Shaping a nanobody against an AMP-binding enzyme

The starting design was a 126-residue nanobody that laid all three CDR loops across a strand-rich face of an AMP-binding enzyme from Enterobacterales.

Target sequence, possibly a single domain: EAGEIEARLLQCHGVQGAVVIAREDSPGDTRLVAYLCARPEAELHPAALRQQLAGYLADYMIPSAFVTLDALPLTPNGKLDRQA

Starting nanobody: EVQLVESGGGLVQPGGSLRLSCAASGRTFSLIIMAWFRQAPGQEREFVAGILLELNSPLYADSVRGRFTNSRDNSKNTLYLQMNSLRAEDTAVYYCAALDPRNSGNPKSASDMAYWGQGTLVTVSS

The two are predicted to dock like this:
């Protein structure tokens, strides 16, 4: 589940925020994209993040791409602005 | 593989408006970010605007915020950049770029982009 992946990402070093979006272009073809923002002065490294996640998550739960943002897109009320 | 084709560049007076188009073709369903970059003579490419496709969330450089607007066609294969209140310093070659899910990266980083268009020249001059 995306929530479990997001929780594990938040435990990774330097991750201030994480949102995971699951995408299915056809049955059985699921892609996970993680949108991350780093803590101040931190650098996020996708390979290191994948290795950290591999210790806790099955291979299919590990995001295929990590997008690094200055801030996560949130609504005025603080909820994540998602297009599901 | 994805091909990106820009159009809509041209000569416009200061204060004028121009609309750029970026048509994407090929394996476009896999794209996660589309963005506009620009390069003025003697300068490096700089981020202008972009969109996080799955989140439908626009991003703008501070220098263009409030003047430029991203939008998408119904097809979602075409990204538009509406440029209003144009200034001389907006003169540049504008490039469309994209990131797919096999690449990690920062949407504001030119070096992280997987695909690039050929560029379209925008000249703002009286």
């Amino acid at each position: 589940e995306a929530g479990e992946i997001e929780a594990r990402l938040l435990q990774c070093h330097g991750v201030q925020g994480a949102v995971v979006i699951a995408r299915e272009d056809s049955p059985g073809d699921t892609r996970l994209v993680a949108y991350l923002c780093a803590r101040p002065e931190a650098e996020l490294h996708p390979a290191a993040l994948r290795q950290q996640l591999a210790g806790y998550l099955a291979d299919y739960m590990i995001p295929s791409a990590f997008v690094t943002l200055d801030a996560l897109p949130l609504t005025p009320n603080g909820k994540l602005d998602r297009q599901a | 593989e994805v091909q990106l084709v820009e159009s809509g560049g041209g000569l416009v007076q200061p204060g004028g408006s121009l609309r750029l188009s970026c048509a994407a073709s090929g394996r476009t369903f896999s794209l996660i970010i589309m963005a506009w970059f620009r390069q003025a003579p003697g300068q490096e490419r700089e981020f202008v605007a972009g969109i996080l496709l799955e989140l439908n969330s626009p991003l703008y450089a501070d220098s263009v915020r409030g003047r430029f607007t991203n939008s998408r066609d119904n097809s979602k294969n075409t990204l538009y950049l509406q440029m209003n209140s144009l200034r001389a310093e907006d003169t540049a070659v504008y490039y469309c770029a994209a990131l797919d899910p096999r690449n990690s990266g920062n949407p504001k980083s030119a070096s992280d982009m997987a695909y690039w268009g050929q560029g379209t020249l925008v000249t703002v001059s009286s």

CDR1 met the target's Arg23 and Asp25, CDR2 covered its Ile21, Tyr35 and Pro73, and CDR3 paired backbone to backbone with its Phe66 and Thr68. Numbering is sequential along each chain, with no antibody scheme. All structures and binding changes were computed, not measured. Each round mutated the incumbent, the best nanobody so far, and only improvements were carried forward.

Round 1 tried Arg102→Lys/Asn106→Asp, where the old residues grazed the target's Ser64 and Thr68. When the pair was modeled, the complex was essentially unaffected. Lys102 lay against target Arg31, where like charges may have offset the added packing, and Asp106 stayed peripheral.

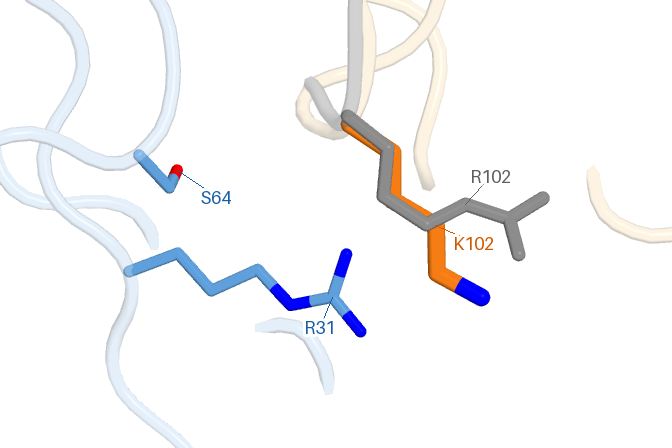
Arg102→Lys is shown near target Arg31 and Ser64, with the old side chain gray, the new one orange and target residues blue. Each close-up shows one of several predicted models, with close polar atoms joined by dashes; a bond that most other predictions lack is treated as absent in the text.

Round 2 made Leu52→Ile/Asn56→Thr. The leucine had rested on the target's Tyr35 and Leu69, the asparagine on its Gln83. The mutations seemed inconsequential for predicted binding. Ile52 kept the same partners and Thr56 hydrogen-bonded to target Asp81, but packing lost elsewhere perhaps cancelled the gain.

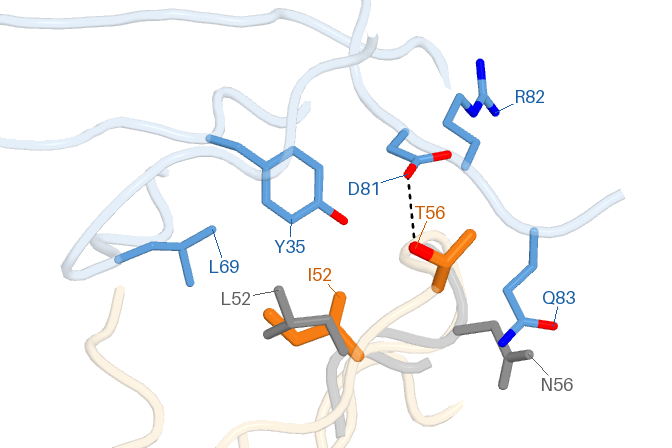
Leu52→Ile/Asn56→Thr is shown with target Tyr35, Leu69, Asp81 and Gln83.

Round 3 introduced Phe29→Asp/Ser57→Thr/Asn103→Arg, at positions touching the target's Asp25, Pro73 and, faintly, Ala65. The modeled interface was likely as good as the incumbent's. Asp29 gave up packing but kept a backbone hydrogen bond to target Arg23, and the other two found no new partners.

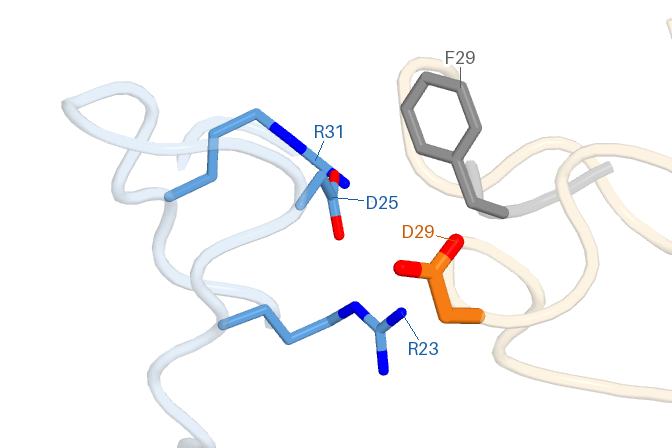
Phe29→Asp appears beside target Arg23, Asp25 and Arg31.

Round 4 tested Glu54→Asp/Ser57→Leu. The glutamate had touched the target's Ile21 and formed a salt bridge with its Arg23, while the serine met its Pro73. Against the incumbent, predicted binding was superior, and both mutations were kept. The shorter Asp54 preserved the bridge and added a hydrogen bond to target Tyr35, while Leu57 offered the proline ring a nonpolar partner. Either could have helped.

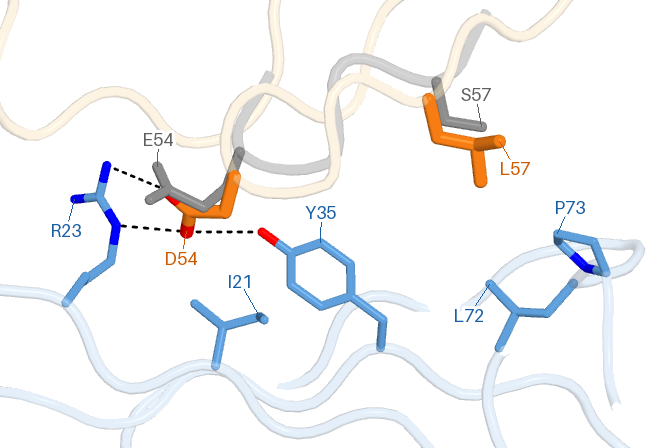
Glu54→Asp/Ser57→Leu is shown with target Ile21, Arg23, Tyr35 and Pro73.

Round 5 made Ser30→Gln/Ile32→Trp/Ser104→Trp. The first two positions had contacted target Arg23, while Ser104 sat against the target's Pro46 and Phe66, hydrogen-bonding to the latter's backbone. With these mutations, the modeled complex appeared less stable. Trp32 added contact with target Val33, but both serines' hydrogen bonds disappeared, which probably mattered more.

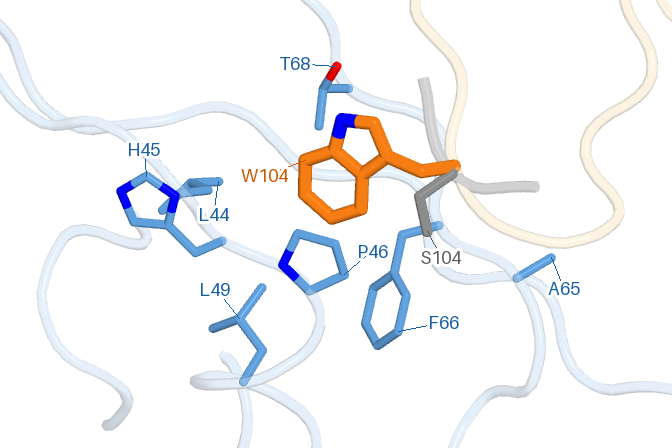
Ser104→Trp appears among target Pro46, Ala65, Phe66 and Thr68.

Round 6 tried Ser104→Thr/Gly105→Trp, changing that same serine and the glycine paired with the target's Phe66 and Thr68. When this was modeled, the complex was destabilized. Trp105 retained the pairing and reached target Val67, which binder Ile33 no longer touched, while Thr104 lacked the serine's hydrogen bond. This stretch may have had little room for bulk.

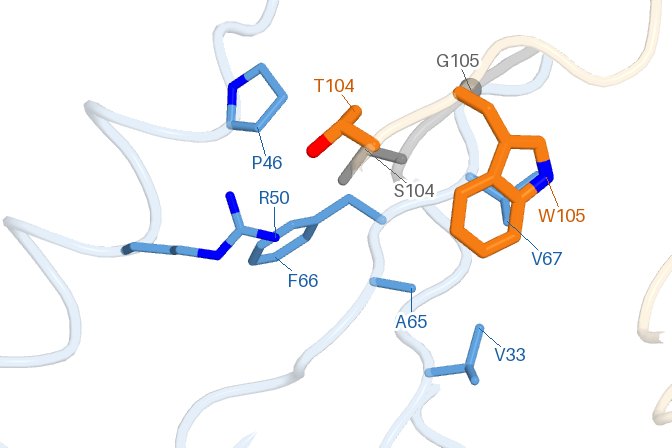
Ser104→Thr/Gly105→Trp is shown with target Pro46, Ala65, Phe66 and Val67.

Round 7 introduced Phe29→Trp/Ser30→Asn. The ring had leaned on target Asp25, and the serine's backbone had bonded to target Arg23. The pair seemed immaterial to predicted binding. Trp29 hydrogen-bonded to both, while Asn30 traded its bond for contact with the aspartate, suggesting mostly a reshuffle.

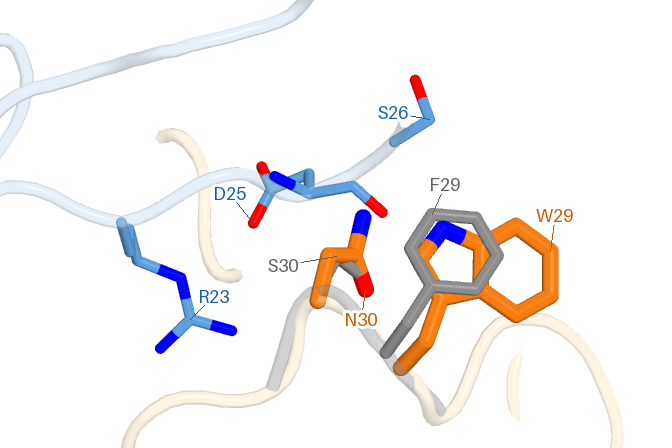
Phe29→Trp/Ser30→Asn appears beside target Arg23, Asp25 and Ser26.

Round 8 tested Ile32→Thr alone, at a position lying against target Arg23. The predicted interface likely equaled the incumbent's. Threonine held that contact, so a fully nonpolar side chain seemed unnecessary.

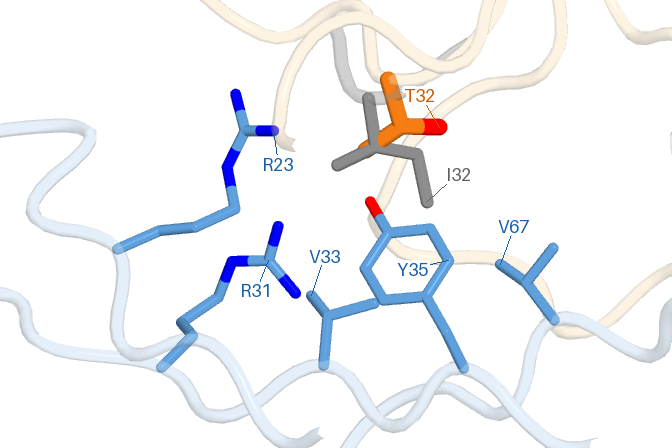
Ile32→Thr is shown among target Arg23, Val33 and Tyr35.

Round 9 made Phe29→Tyr, adding a hydroxyl to the ring beside target Asp25. Computed binding was indistinguishable from the incumbent's. Tyr29 kept the packing and made a backbone hydrogen bond to target Arg23, apparently worth little.

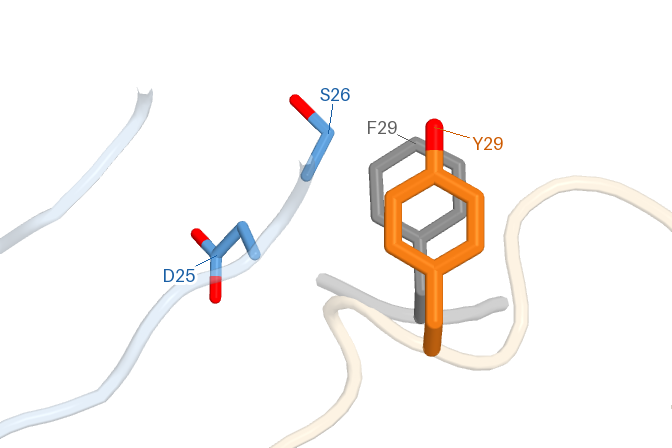
Phe29→Tyr appears beside target Asp25 and Ser26.

Round 10 tried Phe29→Ser/Arg102→Gly, removing that ring and the arginine that skimmed target Ser64. Carrying both, the modeled complex appeared more stable, and this became the incumbent. Ser29 bonded through its backbone to target Arg23, as neutral replacements had, and Gly102 only brushed target Arg31. The contacts did not explain the gain, though shedding positive charge near that arginine might have helped.

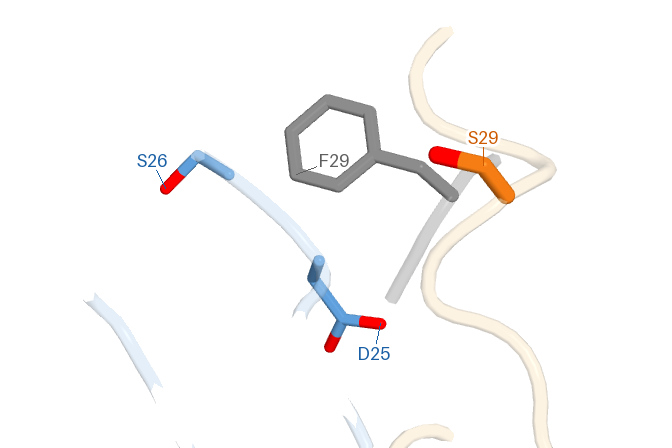
Phe29→Ser is shown with target Asp25 and Ser26.

Round 11 introduced Leu52→Tyr/Asn106→Val. The leucine had contacted the target's Tyr35 and Leu69, and the asparagine had scarcely reached its Thr68. When modeled, the complex was greatly destabilized. Tyr52 extended to target Val67, Val106 had no lasting partner, and binder Ile32, Ile33 and Ser104 all lost contacts. The ring may have wedged the surfaces apart.

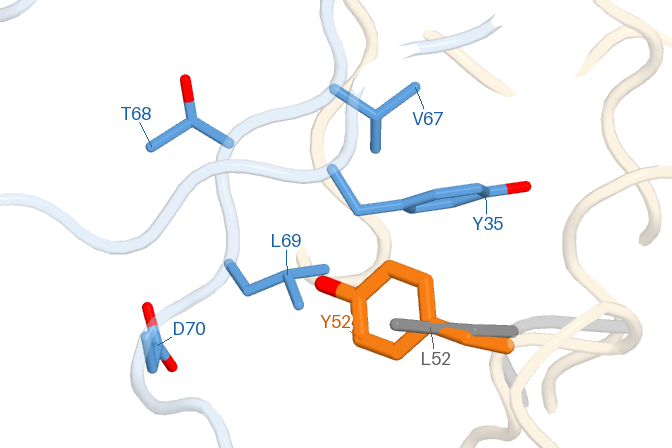
Leu52→Tyr appears with target Tyr35, Val67 and Leu69.

Round 12 tested Leu31→Ala/Asp54→Gln. Both old residues had held target Arg23, by a backbone hydrogen bond and a salt bridge respectively. The pair seemed unfavorable to predicted binding. Gln54 still bonded to target Tyr35, but the arginine lost its bridge and its bonds to the CDR1 backbone. Removing its counter-charge was a plausible cause, though not isolated.

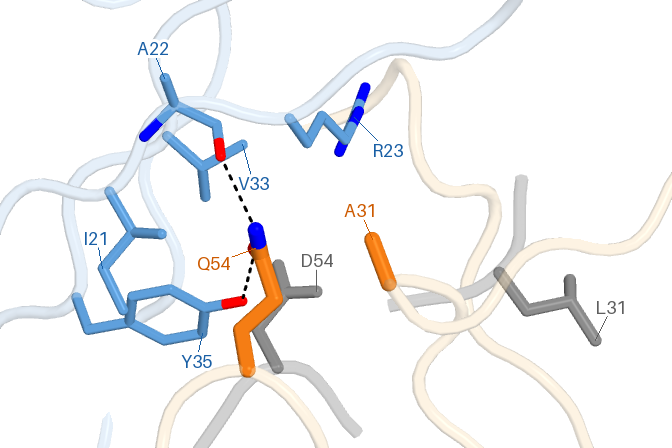
Leu31→Ala/Asp54→Gln is shown with target Ile21, Ala22, Arg23 and Tyr35.

Round 13 made Leu52→Phe/Pro107→Asn, replacing residues that together covered the target's Tyr35, Val67 and Leu69. The predicted interface was likely far worse than the incumbent's. Phe52 kept the leucine's partners, but Asn107 hardly engaged the target. Binder Ile32 and Ser104 lost contacts as in round 11, so crowding by a ring may have compounded the loss of proline's nonpolar packing.

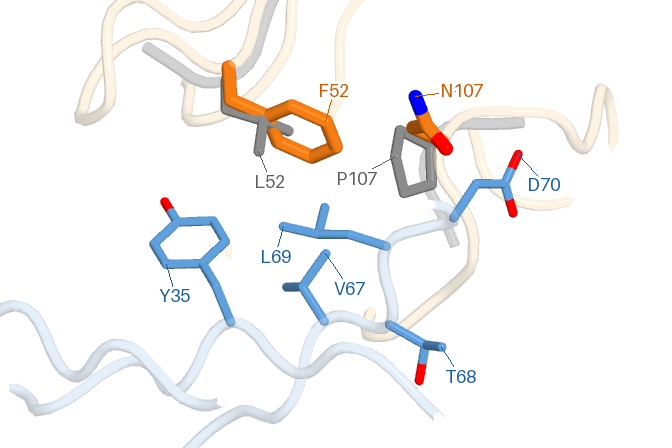
Leu52→Phe/Pro107→Asn appears with target Tyr35, Val67, Leu69 and Asp70.

Round 14 tried Pro101→Ser, where proline had rested on target Arg31. Set against the incumbent, the variant was superior in predicted binding and replaced it. Ser101 hydrogen-bonded to the target's Asp25 and, through its backbone, to target Ser64. This polar patch probably suited a hydrogen-bond donor, which proline could not supply.

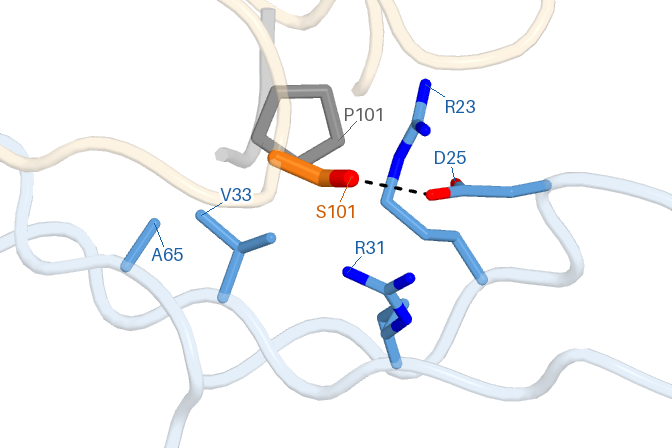
Pro101→Ser is shown among target Arg23, Asp25 and Arg31.

Round 15 introduced Ile32→Thr/Leu52→Ala/Asn103→Thr. The isoleucine had touched the target's Arg23 and Val33, the leucine its Tyr35 and Leu69, and the asparagine, lightly, its Ser64 and Ala65. The modeled complex appeared more stable, and all three mutations were retained. Thr32 kept the valine contact, while Ala52 and Thr103 only grazed the target. Binder Ser101 and Lys108 gained packing, so less bulk at position 52 perhaps let the loops settle, although no single mutation could be credited.

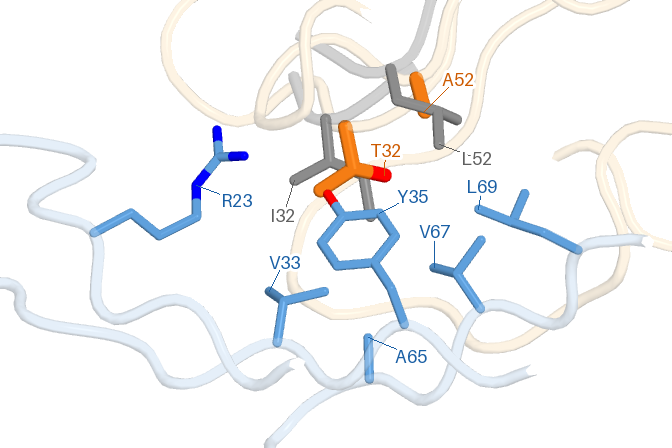
Ile32→Thr/Leu52→Ala appears with target Arg23, Val33, Tyr35 and Leu69.

Round 16 tested Ser104→Phe/Pro107→His, at positions lying against the target's Pro46, Phe66 and Leu69. When the pair was modeled, the complex was strongly destabilized. Phe104 spread onto the target's Arg50 and Ala65, and His107 hydrogen-bonded to its Thr68. These additions apparently could not replace the serine's bond to the target backbone or the proline's rigidity.

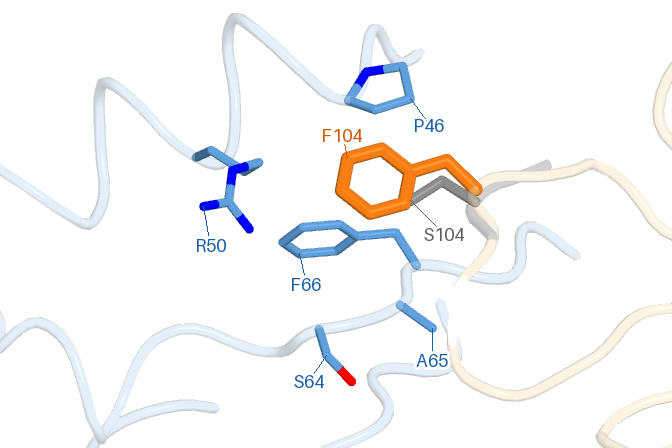
Ser104→Phe is shown with target Pro46, Arg50, Ala65 and Phe66.

Round 17 made Ser30→Asp/Ile33→Lys. The serine had skimmed the target's Arg23 and Asp25, and the isoleucine had sat on its Val67. The pair seemed highly unfavorable to predicted binding. The variant could not be placed reliably, leaving its contacts unknown, but forcing a charge against a nonpolar surface was a plausible cost.

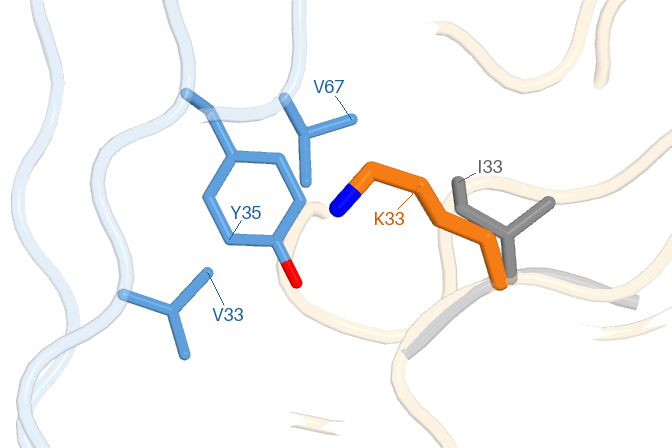
Ile33→Lys, laid onto the incumbent's pose, appears with target Val33, Tyr35 and Val67.

The best design overall came from round 15, with a confidently modeled interface and far better predicted binding than the start. It carried Phe29→Ser/Ile32→Thr/Leu52→Ala/Glu54→Asp/Ser57→Leu/Pro101→Ser/Arg102→Gly/Asn103→Thr.

Final nanobody: EVQLVESGGGLVQPGGSLRLSCAASGRTSSLTIMAWFRQAPGQEREFVAGIALDLNLPLYADSVRGRFTNSRDNSKNTLYLQMNSLRAEDTAVYYCAALDSGTSGNPKSASDMAYWGQGTLVTVSS

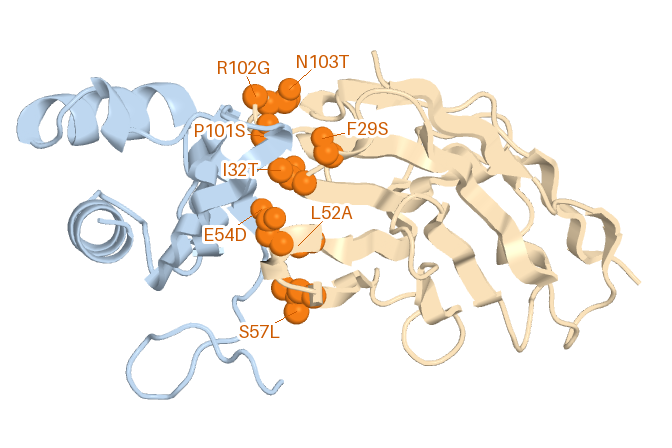
The final complex is shown with the target pale blue, the binder pale orange and side chains differing from the start as orange spheres.

The predictions favored a binder with compact polar residues facing this target's polar groups: Asp54 for its Arg23 and Tyr35, Ser101 for its Asp25, and Ser104 and Gly105 along its backbone at Phe66 and Thr68. Nonpolar residues covered the rest, with binder Ile33 on target Val67, Leu55 on target Ile21, Leu57 on target Pro73 and Pro107 on target Leu69. Binder Lys108, never varied, formed a salt bridge with target Asp70, and position 29 tolerated many side chains. The predictions disfavored aromatic rings at binder position 52, larger residues at 104 and 105, charge at 33, and loss of the acid at 54 or the proline at 107, though each was tried only alongside other mutations. Overall, they favored a close, chemically matched fit over extra bulk.